The target is fructose-6-phosphate aldolase from Bacteroidota.

Target sequence: MYILKIKGNGKIPDHFQIRDEGFTLIAYFKSGNHATALKKCNLTDYETEFVHLISKIPYNEIIPLNFKK

Starting antibody Fv, numbered sequentially along each chain: VH: QVQLQQSGPRLVRPSQTLSLTCAISGDSISSDIPDDSWIRQSPSRGLEWLGRTFYINRWRNDYAVSVKSRITVNPDTSRNQFTLQLNSVTPEDTALYYCAREGDKPLAFEIWGQGTLVTVSS VL: QSALTQPASVSGSPGQSITISCTGTSSNVEYIGFVSWYQQHPDKAPKVLLYEVSKRLSGVSSRFSGSKSGNTASLTISGLQAEDQADYHCSSEGSNGEEVFGGGTKLTVL

Predicted complex (target, then binder):
Amino acid sequence: MYILKIKGNGKIPDHFQIRDEGFTLIAYFKSGNHATALKKCNLTDYETEFVHLISKIPYNEIIPLNFKK
Amino acid sequence: QVQLQQSGPRLVRPSQTLSLTCAISGDSISSDIPDDSWIRQSPSRGLEWLGRTFYINRWRNDYAVSVKSRITVNPDTSRNQFTLQLNSVTPEDTALYYCAREGDKPLAFEIWGQGTLVTVSS
Amino acid sequence: QSALTQPASVSGSPGQSITISCTGTSSNVEYIGFVSWYQQHPDKAPKVLLYEVSKRLSGVSSRFSGSKSGNTASLTISGLQAEDQADYHCSSEGSNGEEVFGGGTKLTVL
């Protein structure tokens, strides 16, 4: 899976897109709503790793999600 | 057990570059999850996070806005260590400097170096 | 000026409960909900007690609890003990990956 961090502005918060291996959009949510979005994608078990990444990933760059276990 | 061991000078003159090294034992700097940071503490400003190095598809850095123009944090994978360079220091950079490691728990620095008190004076 | 605001000092008597506040902004405390709390005794490195607002590290007493409302996080210490006398720091992380600390709170146990 892939993640994209999109920079907001003074009126629109930052947003995130999660896409599958075929780049189909499976989640699109504003900052702070990640728990709900991960639940919808059945990724709740990876929430800790995702939260670790979301503040550190660069804007406007497609990043592969490497959920090692 | 993972340990962080600091080294570097304790006295630096104004306008010079402060350089510190943090050696990692018990784990690799190239481990996927941990991120390694520099944090300093002074009586006037308390704890200040300065910056980190981490790997997402390539080595990256984040720096505190207050020092971004003067700071460099570099990984050294061959020596399993990372460094701090802070250019153009002033007496306001006098502080106790720590390296610290964050694991899979966000903002949880569980592993700290021993601390290096750096004095900036003429 | 610290990016996160904490009271400079708080005090309490043994057995009482106290609360330390940590106020930030929508760009850090409210951004992704990262708030950590550290205890620091004199001449020691900080020790992390809580992360993600309320999650305790292994070996940390259940007397330490955390909460958040809006842009303010709180650390509550119940059943105060003499060993709790220390400095307490909050931290958060913003959208640009910058980590920030509060100015610290000196807890005195009377």

All structures and binding outcomes here come from computation, and none has been measured experimentally.

## Variant 1: H:D104S+L:Y31F

The starting design is the first template, and H:D104S+L:Y31F reduces its predicted binding (H: and L: mark the heavy and light chains; target residues have no prefix). The mutations remove a charge from CDR-H3 and a hydroxyl from CDR-L1. Neither design docks reliably, so contacts cannot explain the loss. The template stays.

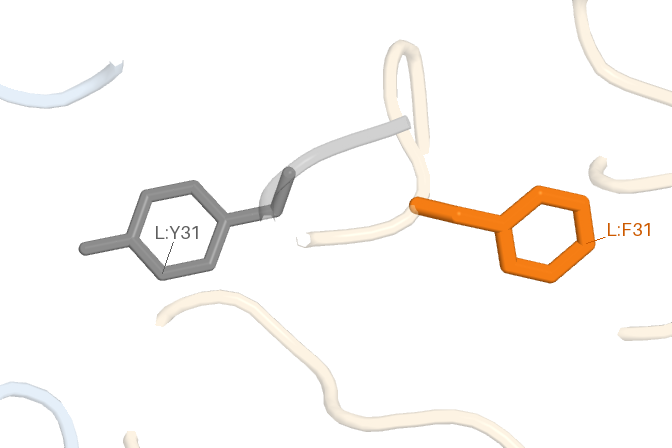
L:Y31F with the old binder laid onto the new pose, old side chain gray and new orange; target residues, blue in close-ups, are too distant to appear. Here and below, any dashes link polar atoms that lie close in one sampled model; the text follows the consensus of the predictions, so the two can differ.

## Variant 2: H:D32T

With H:D32T, predicted binding is essentially unchanged. The small neutral threonine in CDR-H1 finds no consistent partner on the target, and the template's placement is too uncertain to say what the aspartate does. The mutation is not kept.

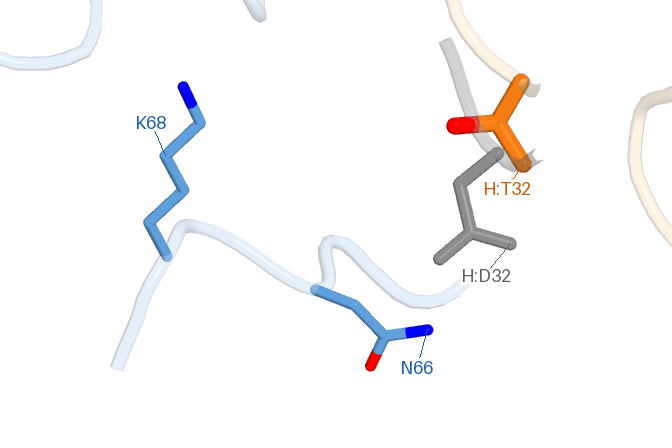
H:D32T, shown with target N66 and K68.

## Variant 3: H:R58K

H:R58K leaves the modelled interface about as good as before. This CDR-H2 exchange preserves the positive charge, and the lysine makes no lasting contact with the target. The starting design remains the template.

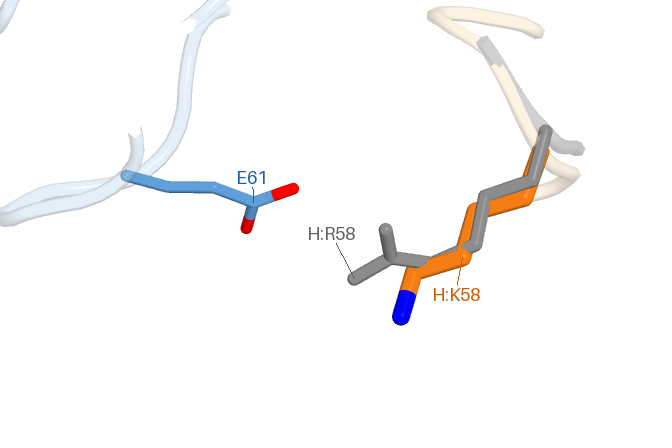
H:R58K, shown with target E61.

## Variant 4: H:R52Q+L:Y31F+L:I32L

The combination H:R52Q+L:Y31F+L:I32L is disfavored by the calculation and is dropped. It neutralizes a CDR-H2 arginine, removes a hydroxyl in CDR-L1 and shifts the branch point of the neighboring side chain. Like the template, it settles into no dependable binding mode, so the cause is unclear.

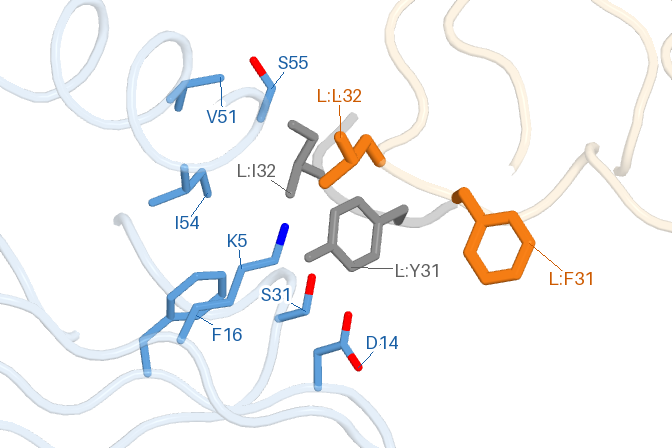
L:Y31F and L:I32L, with target residues including D14, S31, V51 and I54.

## Variant 5: L:F34Y+L:E93P+L:N96D

With L:F34Y+L:E93P+L:N96D, the modelled interface improves, and this design becomes the template. A defined pose emerges in which L:Y34 hydrogen-bonds to target H34 and rests against both H34 and V51. Tyrosine plausibly suits this mixed patch by offering a ring for packing and a hydroxyl for the histidine.

In CDR-L3, L:P93 only grazes S55, while L:D96 lightly brushes K7 and Y59. The tyrosine has the clearest contacts, but the gain belongs to the mutations as a set.

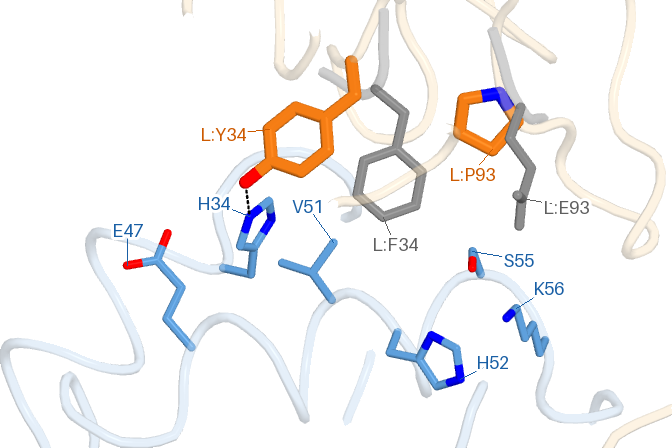
L:F34Y and L:E93P, with target residues including H34, E47, V51 and S55.

## Variant 6: L:G97N

L:G97N greatly improves predicted binding and joins the template. The CDR-L3 glycine merely skims target S55, whereas asparagine hydrogen-bonds to K5 and to the backbone of K56 and I57, and lies against K56. Its amide can both donate and accept hydrogen bonds, which probably lets it anchor this target loop.

Elsewhere, H:R52 gains a hydrogen bond to the S55 backbone, L:I32 reaches V51, and H:I56 shifts from L53 to K56. The improvement comes even though L:Y34 loses its contacts with H34.

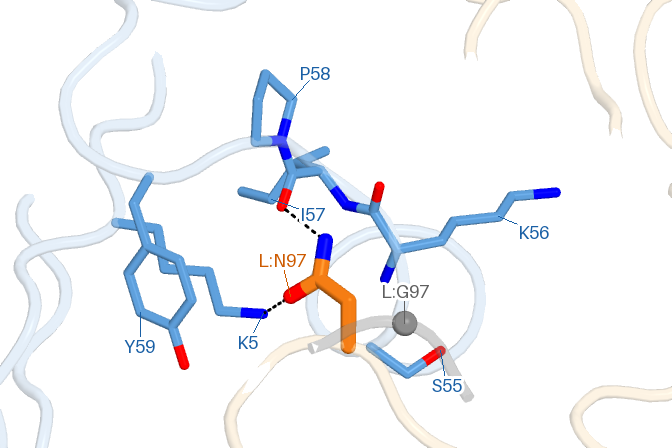
L:G97N, shown with target K5 and the stretch from S55 to Y59.

## Variant 7: H:L107R+L:D96T

The modelled interface deteriorates with H:L107R+L:D96T, so neither mutation is kept. In CDR-H3, a leucine with no regular target contact becomes an arginine close to the likewise positive K56. L:D96, which in the template now forms a salt bridge with K7 and a backbone hydrogen bond to Y59, gives way to a threonine that does neither.

Repulsion and the lost charge pair are both plausible causes. New contacts, including a salt bridge from H:E102 to K56, do not make up the difference.

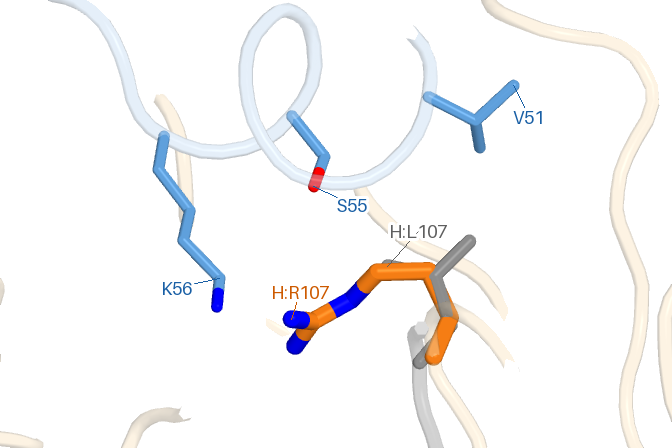
H:L107R, shown with target V51, S55 and K56.

## Variant 8: H:F54Y

Predicted binding is reduced by H:F54Y. Either CDR-H2 ring sits against target K56, and the tyrosine adds a hydrogen bond to that residue's backbone, but H:I56 loses its own contact with K56. The hydroxyl may cost more in desolvation and disturbed packing than its bond returns. The template keeps phenylalanine.

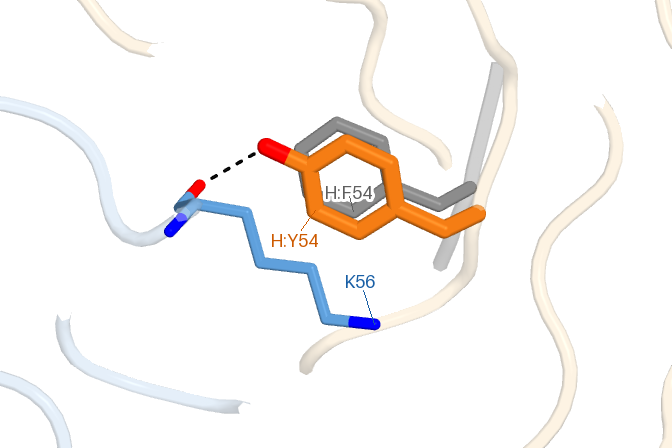
H:F54Y, shown with target K56.

## Variant 9: H:D104E

H:D104E is neither clearly favored nor disfavored by the calculation. The CDR-H3 acid grows by a methylene group, yet neither form engages the target consistently. L:I32 loses its packing against V51 at no evident cost, and the template stays as it is.

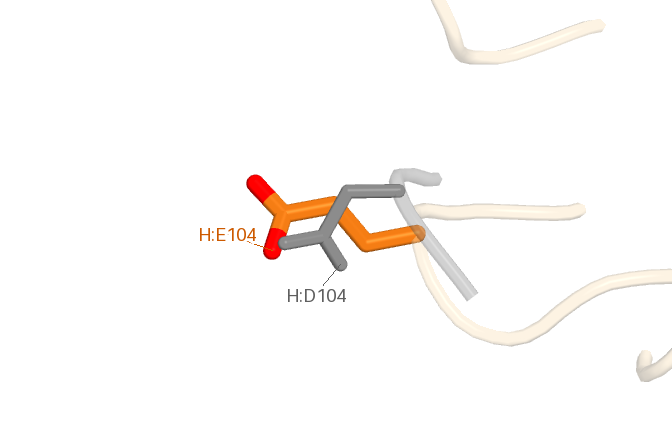
H:D104E, with no target residue near enough to be drawn.

## Variant 10: H:R60Y+H:D104E

H:R60Y+H:D104E improves predicted binding, and both mutations enter the template. In CDR-H2, H:R60 lies against target P58 and forms a salt bridge with E61. Tyrosine gives up that bridge but covers both P58 and I63, a nonpolar patch suited to a ring.

H:E104 makes a backbone hydrogen bond to target H52. Packing also appears between H:N57 and P64 and between H:L107 and V51, while H:I56 moves from K56 back to L53 and L:I32 leaves V51. Since H:D104E alone changes little, the tyrosine is the likelier source of the gain, although the two may cooperate.

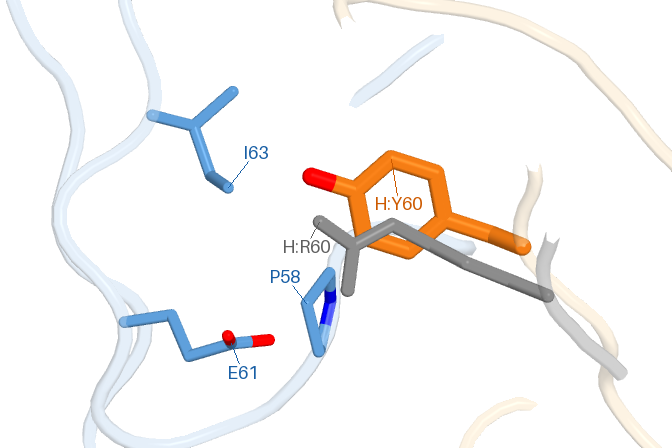
H:R60Y, shown with target P58, E61 and I63.

## Variant 11: L:Y31R

L:Y31R is disfavored by the calculation and is not carried forward. The CDR-L1 tyrosine hydrogen-bonds to target D14 and nestles against D14 and S31. Arginine forms a salt bridge with D14 and preserves the main-chain hydrogen bond with G32, but loses the packing. Contacts from L:I32 to I54 and from the L:D96 backbone to Y59 also disappear. The fit of the ring seems to matter more here than a complementary charge.

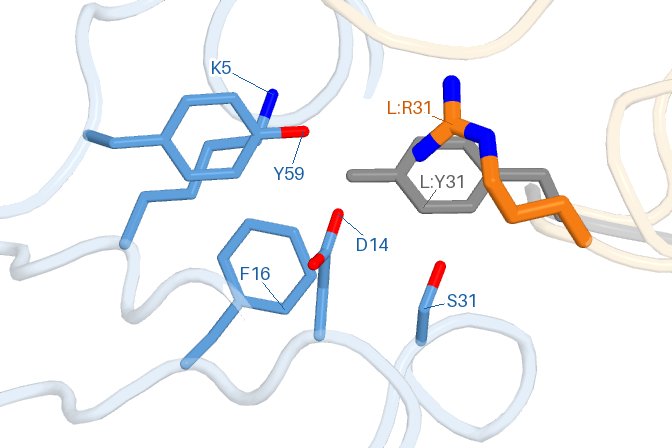
L:Y31R, with target residues including D14, F16 and S31.

## Variant 12: H:R58H

Predicted binding is about unchanged by H:R58H, and the template retains arginine. Histidine abandons the salt bridge to target E61 without finding another partner, and H:N57 slips off P64. These contacts apparently contribute little, perhaps because water competes well for the charged pair.

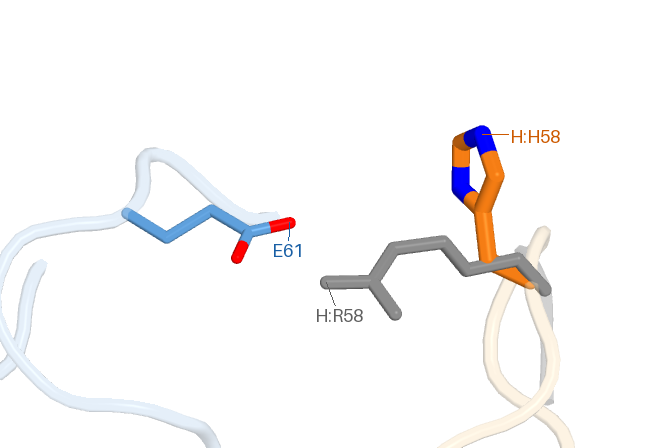
H:R58H, shown with target E61.

## Variant 13: H:E104H+H:P106S+L:Y31F

With H:E104H+H:P106S+L:Y31F, the modelled interface deteriorates. H:H104 loses the backbone hydrogen bond to target H52 and scarcely reaches that residue. H:S106 makes such a bond instead, but gives up the proline's packing across T48, V51 and H52.

L:F31 keeps the ring contacts but lacks the hydroxyl that bonds to D14. L:Y34, which engages H34 again in the template, also lets go of it. Any of these losses could matter, and all three mutations are discarded.

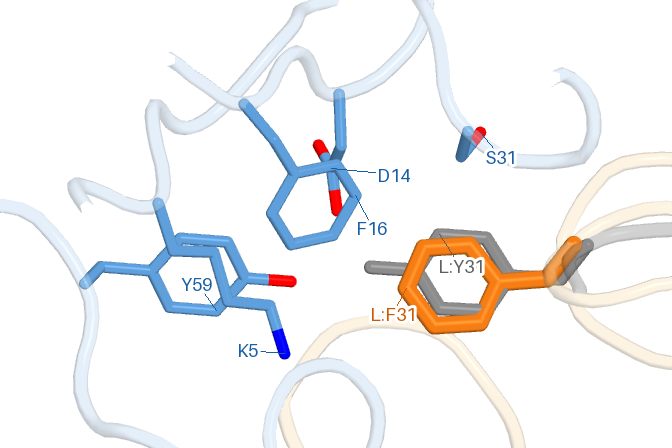
L:Y31F, with target residues including D14, F16 and S31.

## Variant 14: H:D32W+L:P93E+L:N97H

H:D32W+L:P93E+L:N97H reduces predicted binding, leaving the template in place. Each new side chain finds partners. H:W32 lies against target E49, L53 and F67, where aspartate has no stable contact, and L:E93 turns a glancing touch on S55 into a hydrogen bond. L:H97 still bonds to K5 and the I57 backbone, and adds packing with Y59.

However, the asparagine's bond to the K56 backbone is gone, L:D96 loses K7 and Y59, and H:R52 no longer rests on K56. Disturbing this network may outweigh the added contacts, though no single mutation can be blamed.

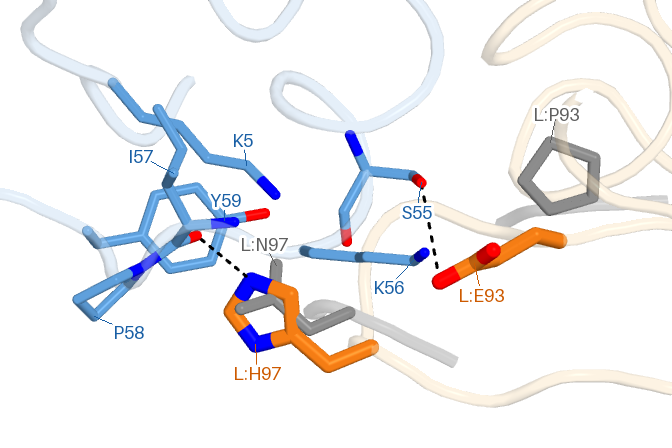
L:N97H and L:P93E, shown with target K5 and S55 through Y59.

## Variant 15: H:I56T+L:Y34D+L:D96I

The set H:I56T+L:Y34D+L:D96I is strongly disfavored by the calculation and is rejected. The smaller, polar H:T56 loses the hydrophobic contacts with target L53 and I63. L:Y34 hydrogen-bonds to H34 and E47 and packs with H34 and V51, whereas aspartate only brushes V51 and may be repelled by E47. L:I96 forfeits both the K7 salt bridge and the bond to Y59. The large drop may reflect damage at several sites together.

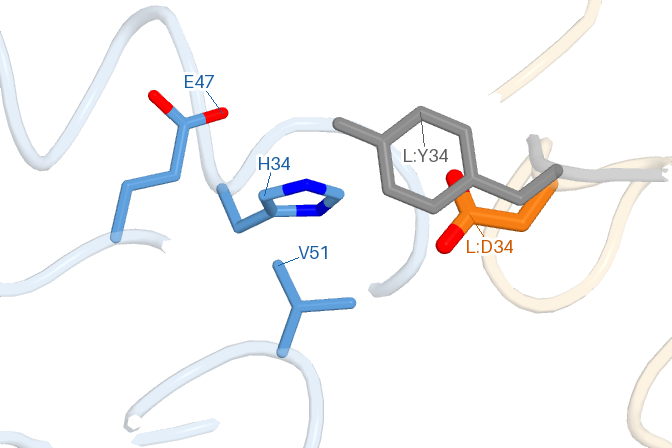
L:Y34D, shown with target H34, E47 and V51.

## Variant 16: H:R52H+H:N57L+L:Y31H

Predicted binding is reduced with H:R52H+H:N57L+L:Y31H, and none is adopted. Histidine in place of H:R52 still touches target K56 but loses the hydrogen bond to the S55 backbone, perhaps for lack of reach. The salt bridge from H:D35 to K56 also breaks.

H:L57 meets P64 as asparagine does. L:H31 retains the D14 contacts, but trades S31 packing and the G32 bond for a backbone hydrogen bond to S31. The cost could lie in either chain.

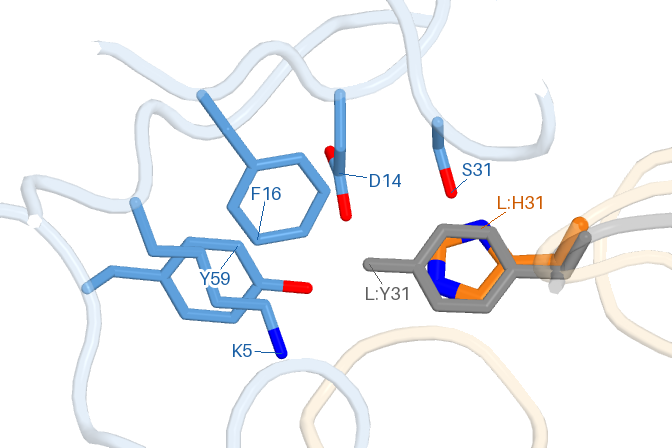
L:Y31H, with target residues including D14, F16 and S31.

## Variant 17: L:I32N+L:Y34N

With L:I32N+L:Y34N, the modelled interface deteriorates sharply, and the template stands. L:N32 exchanges nonpolar contact with target I54 for hydrogen bonds to S55 and the V51 backbone. L:N34 loses H34 and E47 and hardly reaches V51, while H:I56, H:N57 and H:E104 each lose a contact. Both variants that shorten L:Y34 suffer large predicted losses, suggesting that its ring and reach matter, although neither changes it alone.

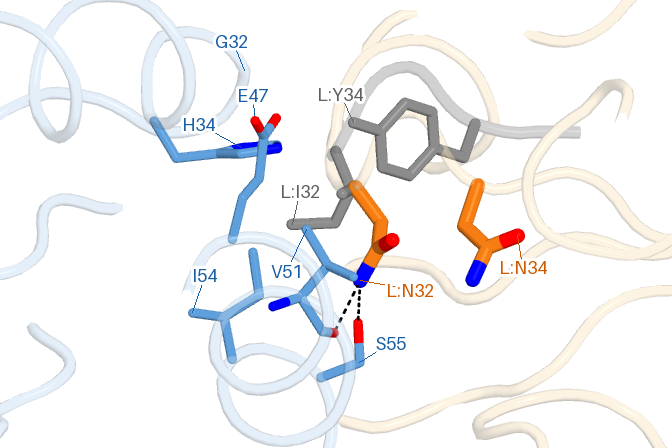
L:I32N and L:Y34N, with target residues including H34, E47, V51, I54 and S55.

## What the predictions favor

The best design is variant 10, which carries H:R60Y+H:D104E+L:F34Y+L:E93P+L:N96D+L:G97N. Its predicted binding is greatly improved over the start, and its interface is modelled with confidence.

Final sequence: VH: QVQLQQSGPRLVRPSQTLSLTCAISGDSISSDIPDDSWIRQSPSRGLEWLGRTFYINRWYNDYAVSVKSRITVNPDTSRNQFTLQLNSVTPEDTALYYCAREGEKPLAFEIWGQGTLVTVSS VL: QSALTQPASVSGSPGQSITISCTGTSSNVEYIGYVSWYQQHPDKAPKVLLYEVSKRLSGVSSRFSGSKSGNTASLTISGLQAEDQADYHCSSPGSDNEEVFGGGTKLTVL

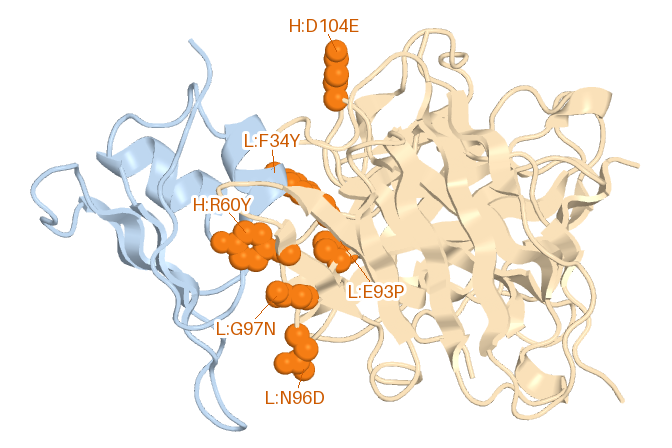
The final complex, with the target pale blue, the binder pale orange and side chains that differ from the start as orange spheres.

The predictions favor a binder that grips the target loop around K56 with polar groups. The clearest evidence is for asparagine at L:97, which bonds to the loop backbone and K5. Beside it, aspartate at L:96 pairs with K7. The acids H:D35 and H:E102 meet the charge of K56, H:F54 packs against it, and H:R52 reaches the S55 backbone.

Around this center, the calculation favors tyrosines: L:Y31 at D14 and S31, L:Y34 at H34, E47 and V51, and H:Y60 over P58 and I63. Nonpolar H:I56, H:P106, H:L107 and L:I32 cover the helix from T48 to I54. Support for these nonpolar residues, and for L:Y34 and L:D96, comes only from combined mutations.

The predictions argue against short polar residues at L:34, arginine at L:31 and a hydroxyl on H:F54, and more tentatively against extra positive charge near K56 or loss of the acid at L:96. Salt bridges to E61 appear dispensable. A new hydrogen bond or charge pair does not by itself improve predicted binding, and has to be weighed against the contacts it displaces.